Client: The target is 2-amino-4-hydroxy-6-hydroxymethyldihydropteridine pyrophosphokinase from Bacteroidota: MVVQHKGYLLIGTNLGSRLENIRAATGAIRTFLGHVQHQSHIYETAAWGKTHQADFLNQAISIETHCTALETLHQIKQIEYLLGRKQDERWGPRVIDIDILLFDSINLESPLLTIPHAHMGSRRFVLEPLAEIAPDVIHPVTGRTIAEMLEDCTDKSKVTRLETAYQF

The starting design is a 64-residue minibinder: QTYDDLSDEDKGLGDEFFPEFFLDEYFRHFRGRNSENTTDEEINDFLNELWEAFKDYIKAKKAQ

Here is the predicted structure of the unmutated complex.
């Protein structure tokens, strides 16, 4: 029997062709990780502390994968590397960030990987897209649904849902 | 300190380190098996070993 896992990822970008970056990341996720089951709308937030950077775009997706959590981390690092290679800035900011928000019901804490994602409950730009696709999922540490966490979130950051096509 | 707290420069070193070294450390630690059905403790031990190896990589690159 092949074991299948459920993961929730956040795809973020604020450099270059932001929508194309999300499309490329989603395509790579389908190729290397597994089936993309749900995709949220894309949400825009202001670049933190800097008015000259492009605003961040974030999208939450759910996946079904045969990869373990560690293998998922590996594939994410490979995808981020592949998509970052087209920039010529070796030590500059990454074109795309892919974060693991939840993976099955596991609870891992380490400097390199924390699942559920550290501070996701205090970041509106995470909870808004995640609650769109997974409102009833239980956060394994807080015991609350994602919808409840969003309702209780004190982050006042403006998070704007884009109406453009989000199916990639 | 966690990975998310690193500067963009240090995360850029991660973009070189992890594609090159992750699988070697993974297969060495799990002895050619995958991490399916392992304990949380063994998973955390791997993550801590990999984190320490990455910090050593950063130090080596900055010393050049």
């Amino acid at each position: 029997m092949v074991v299948q896992h459920k993961g929730y990822l956040l795809i973020g970008t604020n450099l270059g062709s932001r929508l194309e970056n999300i499309r490329a990341a989603t395509g790579a996720i389908r190729t290397f990780l597994g089936h993309v089951q749900h995709q949220s709308h894309i949400y825009e937030t202001a670049a933190w502390g800097k008015t000259h950077q492009a605003d961040f775009l974030n999208q939450a997706i759910s996946i079904e994968t045969h990869c373990t959590a560690l293998e998922t981390l590996h594939q994410i690092k490979q995808i981020e590397y592949l998509l970052g290679r087209k920039q010529d800035e070796r030590w500059g900011p990454r074109v795309i960030d892919i974060d693991i928000l939840l993976f099955d019901s596991i609870n891992l804490e380490s400097p390199l990987l924390t699942i559920p994602h550290a501070h996701m409950g205090s970041r509106r730009f995470v909870l808004e897209p995640l609650a769109e696709i997974a409102p009833d999922v239980i956060h394994p540490v807080t015991g609350r649904t994602i919808a409840e966490m969003l309702e209780d979130c004190t982050d006042k950051s403006k998070v704007t849902r884009l109406e453009t096509a989000y199916q990639f | 300190q966690t990975y998310d707290d690193l500067s963009d420069e240090d995360k850029g070193l991660g973009d070189e380190f992890f594609p090159e070294f992750f699988l070697d450390e993974y297969f060495r630690h799990f002895r050619g098996r995958n991490s399916e059905n392992t304990t949380d403790e063994e998973i955390n031990d791997f993550l801590n070993e990999l984190w320490e190896a990455f910090k050593d990589y950063i130090k080596a690159k900055k010393a050049q």

Where does it sit?

Consultant: All structures and outcomes here are model predictions, and experiments might disagree. The binder's first helix lies along the target helix bearing Leu70, Glu71, His74, Lys77 and Tyr81, and reaches target Trp91 and Arg94. Its second helix covers a hydrophobic patch formed by target Leu70, Leu108, Pro111, Leu112 and Leu113. Binder loops add hydrogen bonds, including one from Glu36 to target His5.

Client: What do D15I and F18I do in the first helix?

Consultant: Predicted affinity increases. Binder Asp15 had a salt bridge to target Arg94, whereas Ile15 nestles against Tyr81, Pro93 and Arg94, suggesting that this surface suits a nonpolar group. Ile18 keeps target Lys77 and trades Leu112 for His74, while binder Tyr3 gains a hydrogen bond to Lys77. Neither mutation can be credited alone, but both carry forward in the running best.

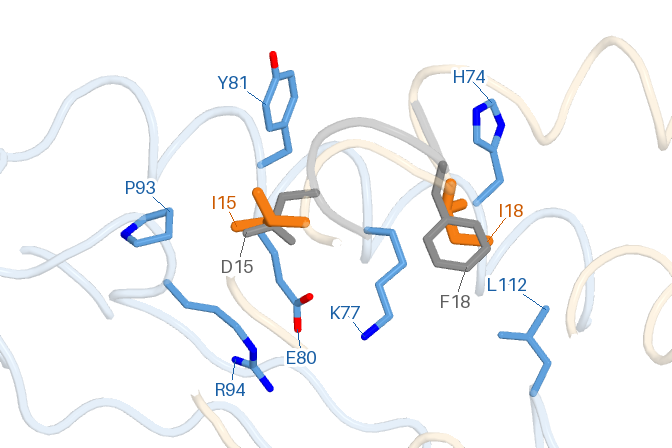
D15I and F18I near target His74, Lys77, Tyr81 and Arg94, with old side chains gray, new ones orange and target residues blue. Only one of the repeated predictions is pictured each time, with dashes for its possible hydrogen bonds; the text counts only contacts that most of the models share.

Client: How about G12V, I18Y, F22Y and N34R?

Consultant: They are predicted to weaken binding greatly. Binder Val12 leans on target Pro93 and Arg94, and Arg34 forms a salt bridge with Glu71. However, Tyr18 swaps target His74 for Leu112, and Tyr22 replaces packing against Leu70 with a hydrogen bond to its backbone. The new contacts may not repay the lost packing.

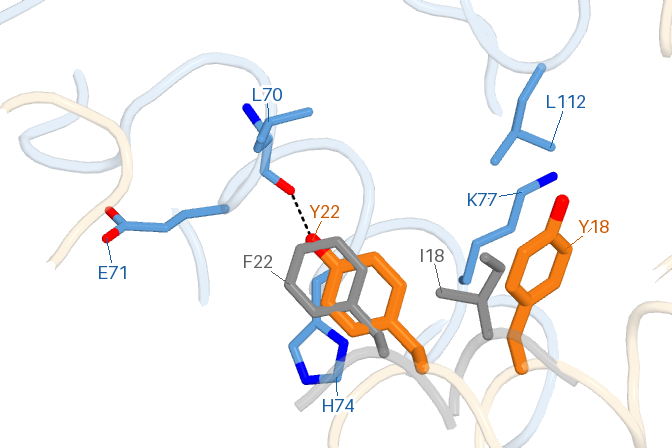
F22Y and I18Y with target Leu70, His74, Lys77 and Leu112.

Client: And D4E, F22A, E36D and L47K?

Consultant: The variant is far less likely to bind, by the model, and has no reliable pose. Binder Leu47 sat among target Leu70, Leu108, Leu112 and Leu113, where a charged lysine would be costly to bury. Ala22 also removes the ring that covered target Leu70 and His74. Either could contribute.

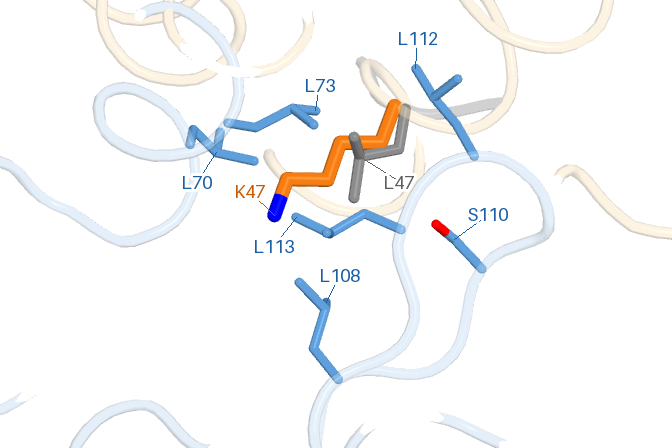
L47K, with the variant laid onto the earlier pose, among target Leu70, Leu108, Leu112 and Leu113.

Client: What happens with Q1F, D5E, L23Y and Y26R?

Consultant: Predicted affinity decreases sharply. Binder Tyr26 both rested on target Leu70 and hydrogen-bonded to Glu71. Arg26 does neither, although its charge complements that glutamate. Binder Glu5 loses the hydrogen bond Asp5 made to target His119, while Tyr23 simply maintains contact with His74.

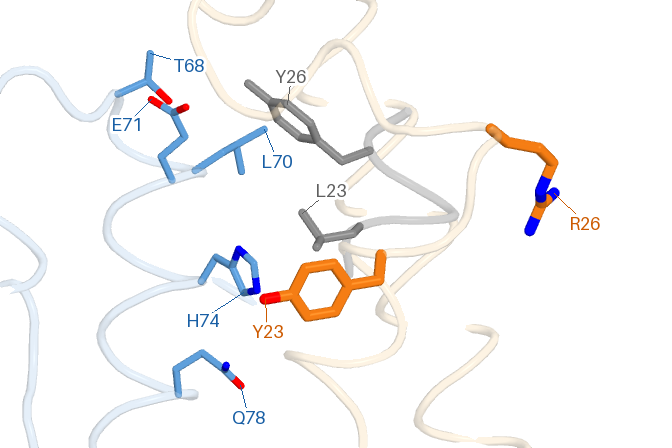
L23Y and Y26R near target Leu70, Glu71 and His74.

Client: What about Q1M with P19V?

Consultant: The pair is predicted to be neutral, so the running best stands. Binder residue 1 only grazes target Pro111 either way. Val19 keeps proline's contacts with target Gln78 and Tyr81 but lets go of Lys77, and binder Asp8 gains a salt bridge to Arg94. Either compact side chain seems to fit at 19.

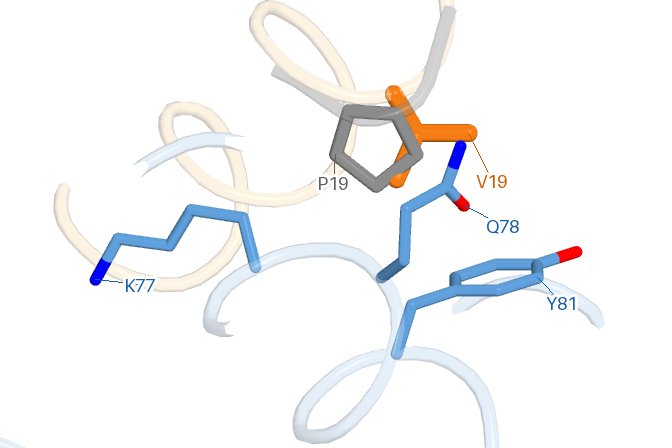
P19V beside target Lys77, Gln78 and Tyr81.

Client: Take I15D, F21Y, F22P and Y26L.

Consultant: These are expected to hurt badly. Binder Asp15 recovers its salt bridge with target Arg94, but leaves Tyr81 and sits near the like charge of Glu80. Pro22 loses target Leu70 and probably strains the helix, and Leu26 makes no lasting contact where tyrosine held Leu70 and Glu71.

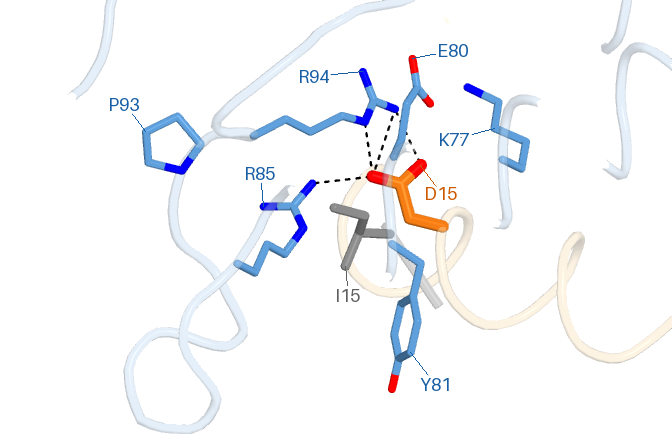
I15D among target Glu80, Tyr81, Pro93 and Arg94.

Client: How do G12S and L47F fare?

Consultant: Predicted affinity falls steeply, and the model cannot place the binder with confidence. Phenylalanine preserves the hydrophobicity of binder Leu47 but may be too bulky for its niche among the target's leucines. Ser12 also adds a side chain where glycine skimmed target Pro93 and Arg94, so the cause is unresolved.

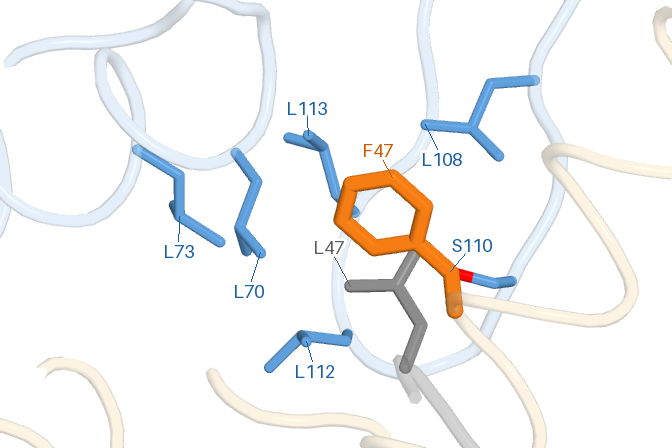
L47F with target Leu70, Leu108, Leu112 and Leu113.

Client: And I15P, E16G, L23Q and Y26W?

Consultant: By the model, this variant is much less likely to bind, with no dependable pose. Adjacent proline and glycine probably destabilize the binder helix where it met target Tyr81. Gln23 makes the contact with target His74 polar, and Trp26 lacks the hydroxyl that likely bonded to Glu71.

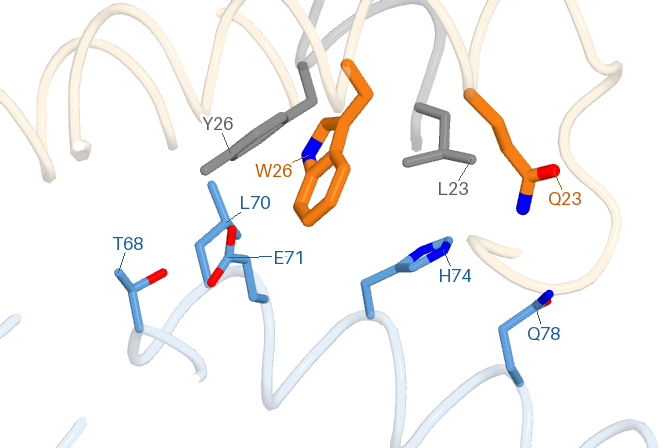
Y26W and L23Q near target Leu70, Glu71 and His74.

Client: What comes of I15N and F22L?

Consultant: They are predicted to be strongly deleterious. Binder Asn15 touches target Glu80 and Tyr81 but no longer Pro93 or Arg94. Leu22 keeps target His74 and exchanges Leu70 for Leu73. A polar group at 15 and a smaller one at 22 plausibly cover this surface less well.

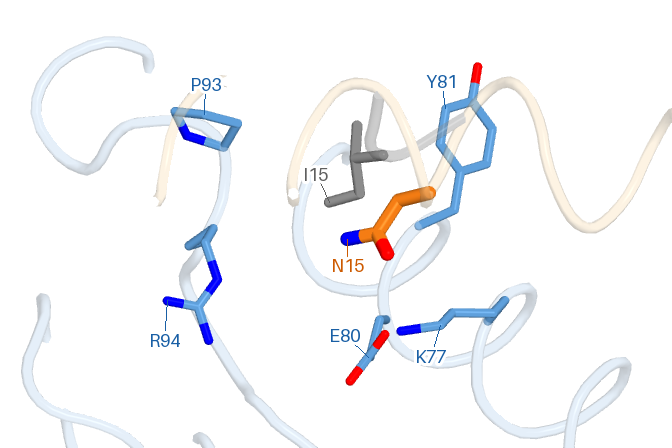
I15N beside target Glu80, Tyr81, Pro93 and Arg94.

Client: Consider G12A, P19L, I43P and L50I.

Consultant: The model predicts much weaker binding. Binder Pro43 barely reaches target Leu70, which isoleucine covered, and may distort the second helix. Leu19 shifts from target Lys77 to His74, Ile50 stays on Leu112, and Ala12 has no stable contact. Binder Tyr3 and Asp5 also lose hydrogen bonds to target Lys77 and His119.

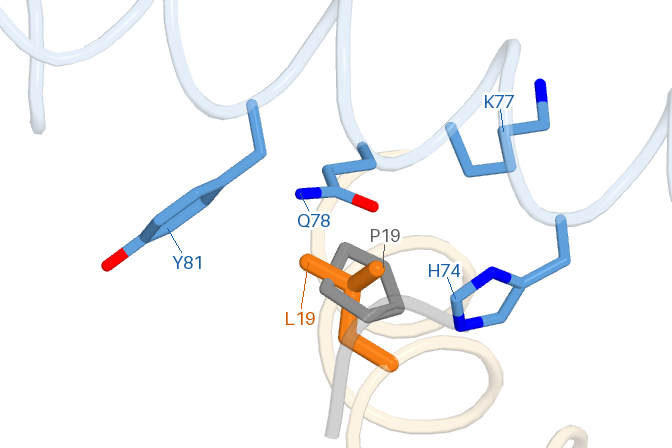
P19L with target His74, Lys77, Gln78 and Tyr81.

Client: What do D4S and F22L give?

Consultant: A large decrease in predicted affinity. Binder Ser4 removes a like charge near target Asp99, but forfeits contact with His117. Leu22 again moves from target Leu70 to Leu73, and binder Ile18 and Leu23 lose His74. This suggests that phenylalanine helps seat its neighbors, though F22L is not isolated.

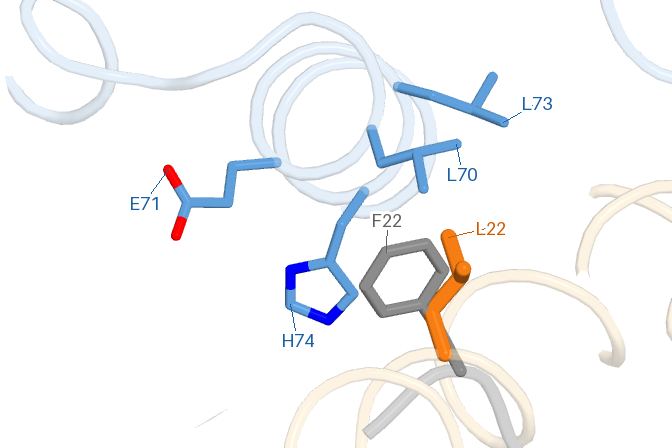
F22L near target Leu70, Leu73 and His74.

Client: How about Y3P, I18P, P19F and E36K?

Consultant: Expect these to hurt severely, as no trustworthy pose emerges. Binder Tyr3 held target Lys77 and Leu112 and made a backbone hydrogen bond with Pro111. Proline has neither its aromatic ring nor a backbone NH. Pro18 may disrupt the helix, Phe19 may crowd target Tyr81, and Lys36 reverses the charge beside His5.

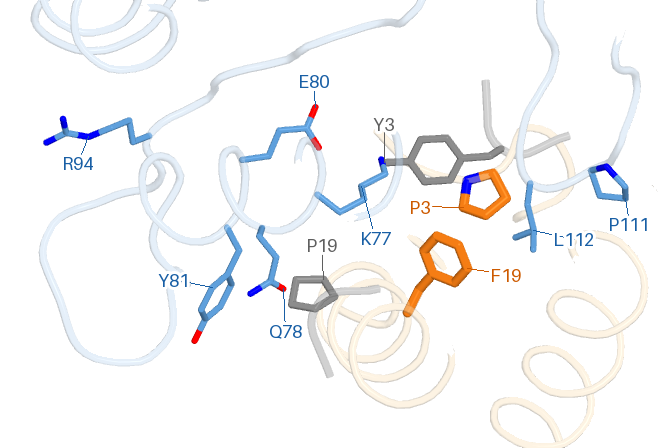
Y3P and P19F with target Lys77, Tyr81, Pro111 and Leu112.

Client: And Y26K with E36Y?

Consultant: Together they are predicted to weaken binding considerably. Binder Lys26, like arginine earlier, holds neither target Leu70 nor Glu71. Tyr36 gives up the hydrogen bond to target His5 and the contact with Thr68, merely brushing the target's first residues.

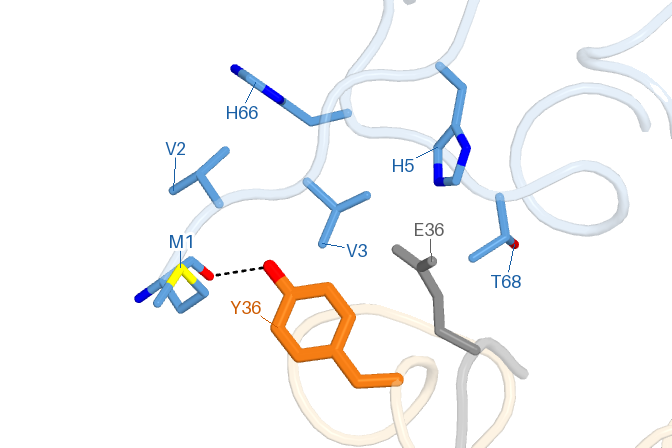
E36Y near target Met1, Val3, His5 and Thr68.

Client: What about E16Q, F22Q, L23N and F30W?

Consultant: Predicted affinity drops markedly. The pose shifts, with binder Gln22 and Asn23 no longer packed against target His74, Trp30 off Leu70 and Gln16 off Tyr81. A new salt bridge from binder Arg31 to target Glu71 apparently cannot make up for a more polar helix face.

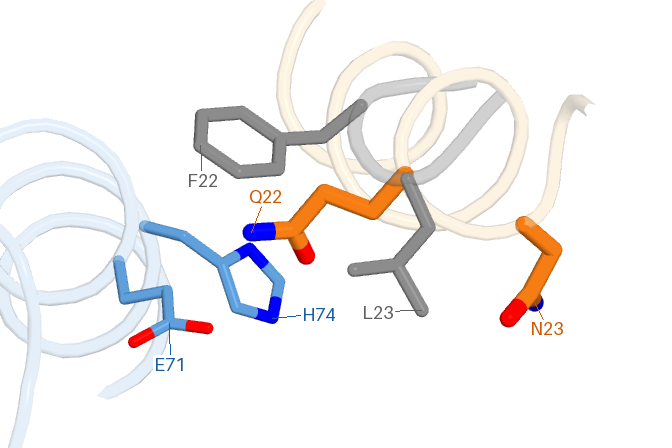
F22Q and L23N near target Glu71 and His74, with the old binder laid onto the new pose.

Client: How do Y3Q, I15L, F22M and Y26Q turn out?

Consultant: Binding becomes far less likely, by the model, and the placement is uncertain. The binder loses aromatic rings that lay against target Lys77, Leu112, His74 and Leu70. Flexible side chains may not reproduce those broad surfaces. The effect of the conservative I15L cannot be separated out.

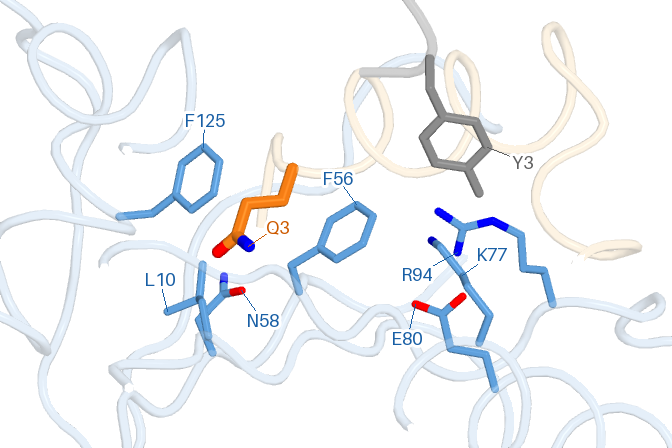
Y3Q, with the variant laid onto the earlier pose, near target Lys77, Glu80 and Arg94.

Client: And Q1E with E36K?

Consultant: That pair is predicted to be highly deleterious. Binder residue 1 still hardly meets the target, so suspicion falls on Lys36. It keeps target Thr68 but loses the hydrogen bond to His5, probably because lysine cannot accept one as glutamate can. Binder Tyr26 also loses its bond to target Glu71.

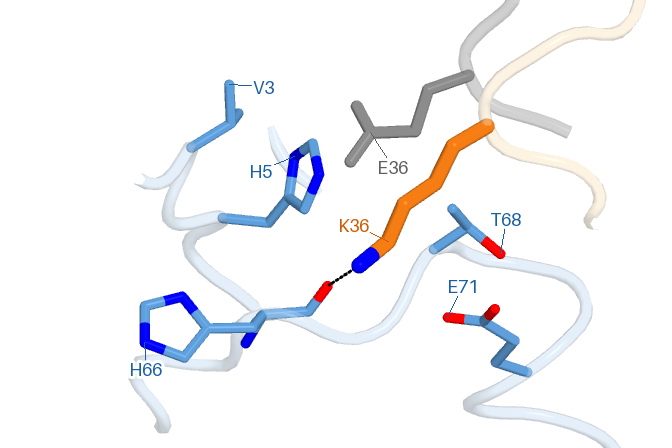
E36K beside target His5, Thr68 and Glu71.

Client: What follows from E36H and W51Y?

Consultant: Predicted affinity decreases greatly, and no pose is convincing. Binder Trp51 covered target Pro111 and Leu112, and tyrosine offers less nonpolar area. His36 removes the carboxylate that partnered target His5. Either loss could matter.

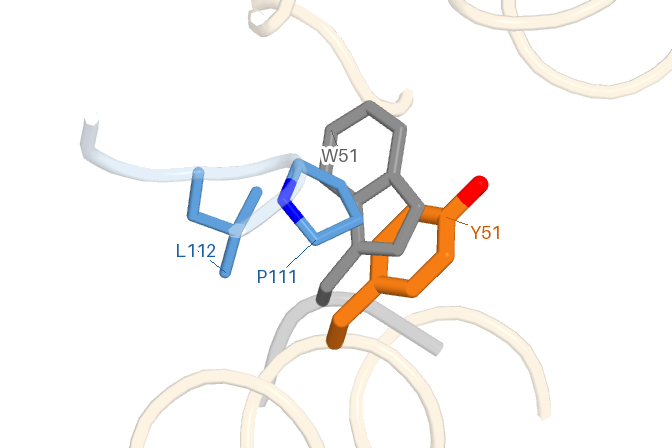
W51Y with target Pro111 and Leu112.

Client: What about P19V, N34G, T38A and N44T?

Consultant: They are predicted to strengthen binding, and all carry forward into the running best. Binder Val19 again meets target Gln78 and Tyr81, while Gly34, Ala38 and Thr44 have little or no target contact. Binder Asp8 gains a salt bridge and a backbone hydrogen bond with target Arg94. But that salt bridge also appeared when P19V and Q1M were predicted to be neutral, so the contacts don't fully explain the gain. Glycine may ease the binder's loop geometry.

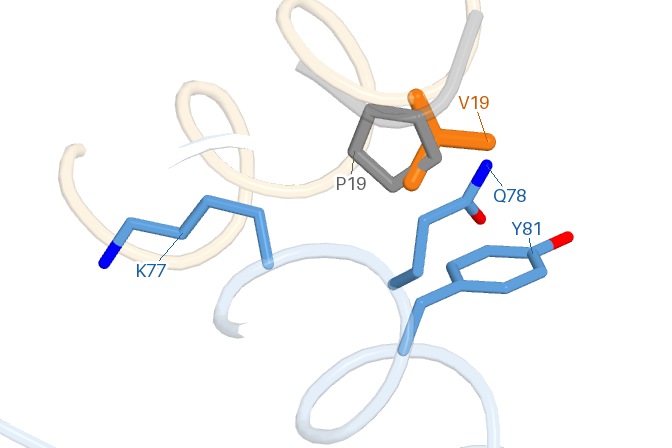
P19V with target Lys77, Gln78 and Tyr81.

Client: And D8E, I18R, E36R and T44I?

Consultant: These are expected to hurt substantially. Binder Glu8 loses Asp8's bonds to target Arg94, and Arg18 leaves His74 while placing a positive charge beside Lys77. Arg36 loses the hydrogen bond to target His5. Ile44 gains packing against target Leu108, apparently too little to compensate.

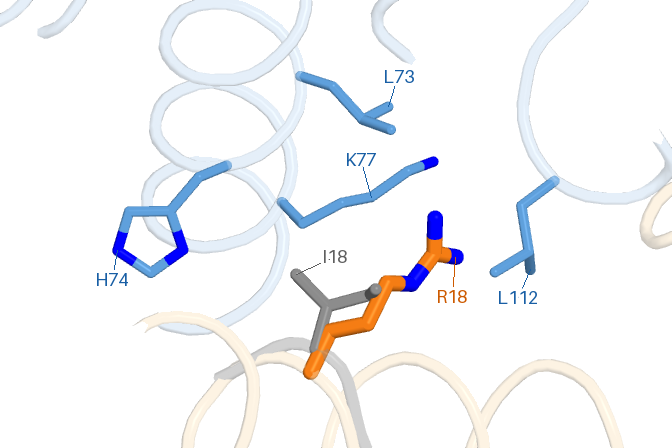
I18R near target His74 and Lys77.

Client: Which design is best overall?

Consultant: The one with D15I, F18I, P19V, N34G, T38A and N44T. It is predicted to bind far better than the start, with a confidently modelled interface. Its sequence is: QTYDDLSDEDKGLGIEFIVEFFLDEYFRHFRGRGSENATDEEITDFLNELWEAFKDYIKAKKAQ

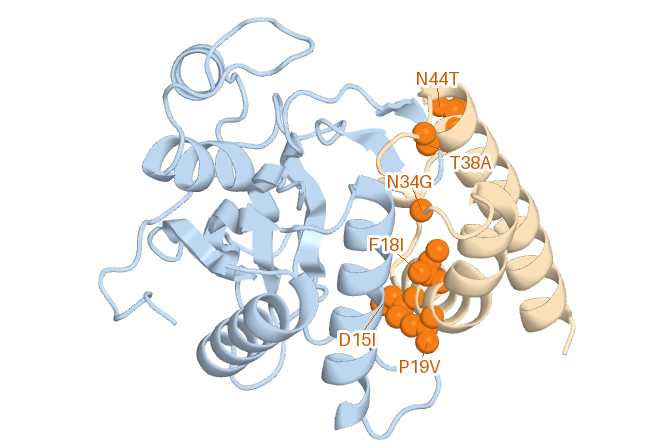
The final complex, with the target pale blue, the binder pale orange and side chains that differ from the start as orange spheres.

Client: So what does this target want from a binder?

Consultant: The predictions favor a continuous nonpolar face. That means compact hydrophobic residues at binder positions 15, 18 and 19, here Ile15, Ile18 and Val19, against target His74, Lys77 and Tyr81. Binder Phe22, Leu23, Tyr26 and Phe30 continue that face over target His74 and Leu70, with Tyr26 also bonding to Glu71. On the second helix, they favor keeping Ile43, Leu47 and Trp51 on the target's leucine patch and Pro111.

Around the edge, they favor binder Tyr3 against target Lys77 and Pro111, Asp8 paired with target Arg94, and Glu36 bonded to target His5.

They argue against new prolines in the helices, charge or extra bulk at binder position 47, a positive charge at 18 or 36, and replacing Phe22 or Tyr26. Trading packing for a salt bridge also looks unpromising. Since the mutations always come in groups, each preference for a single position remains an inference.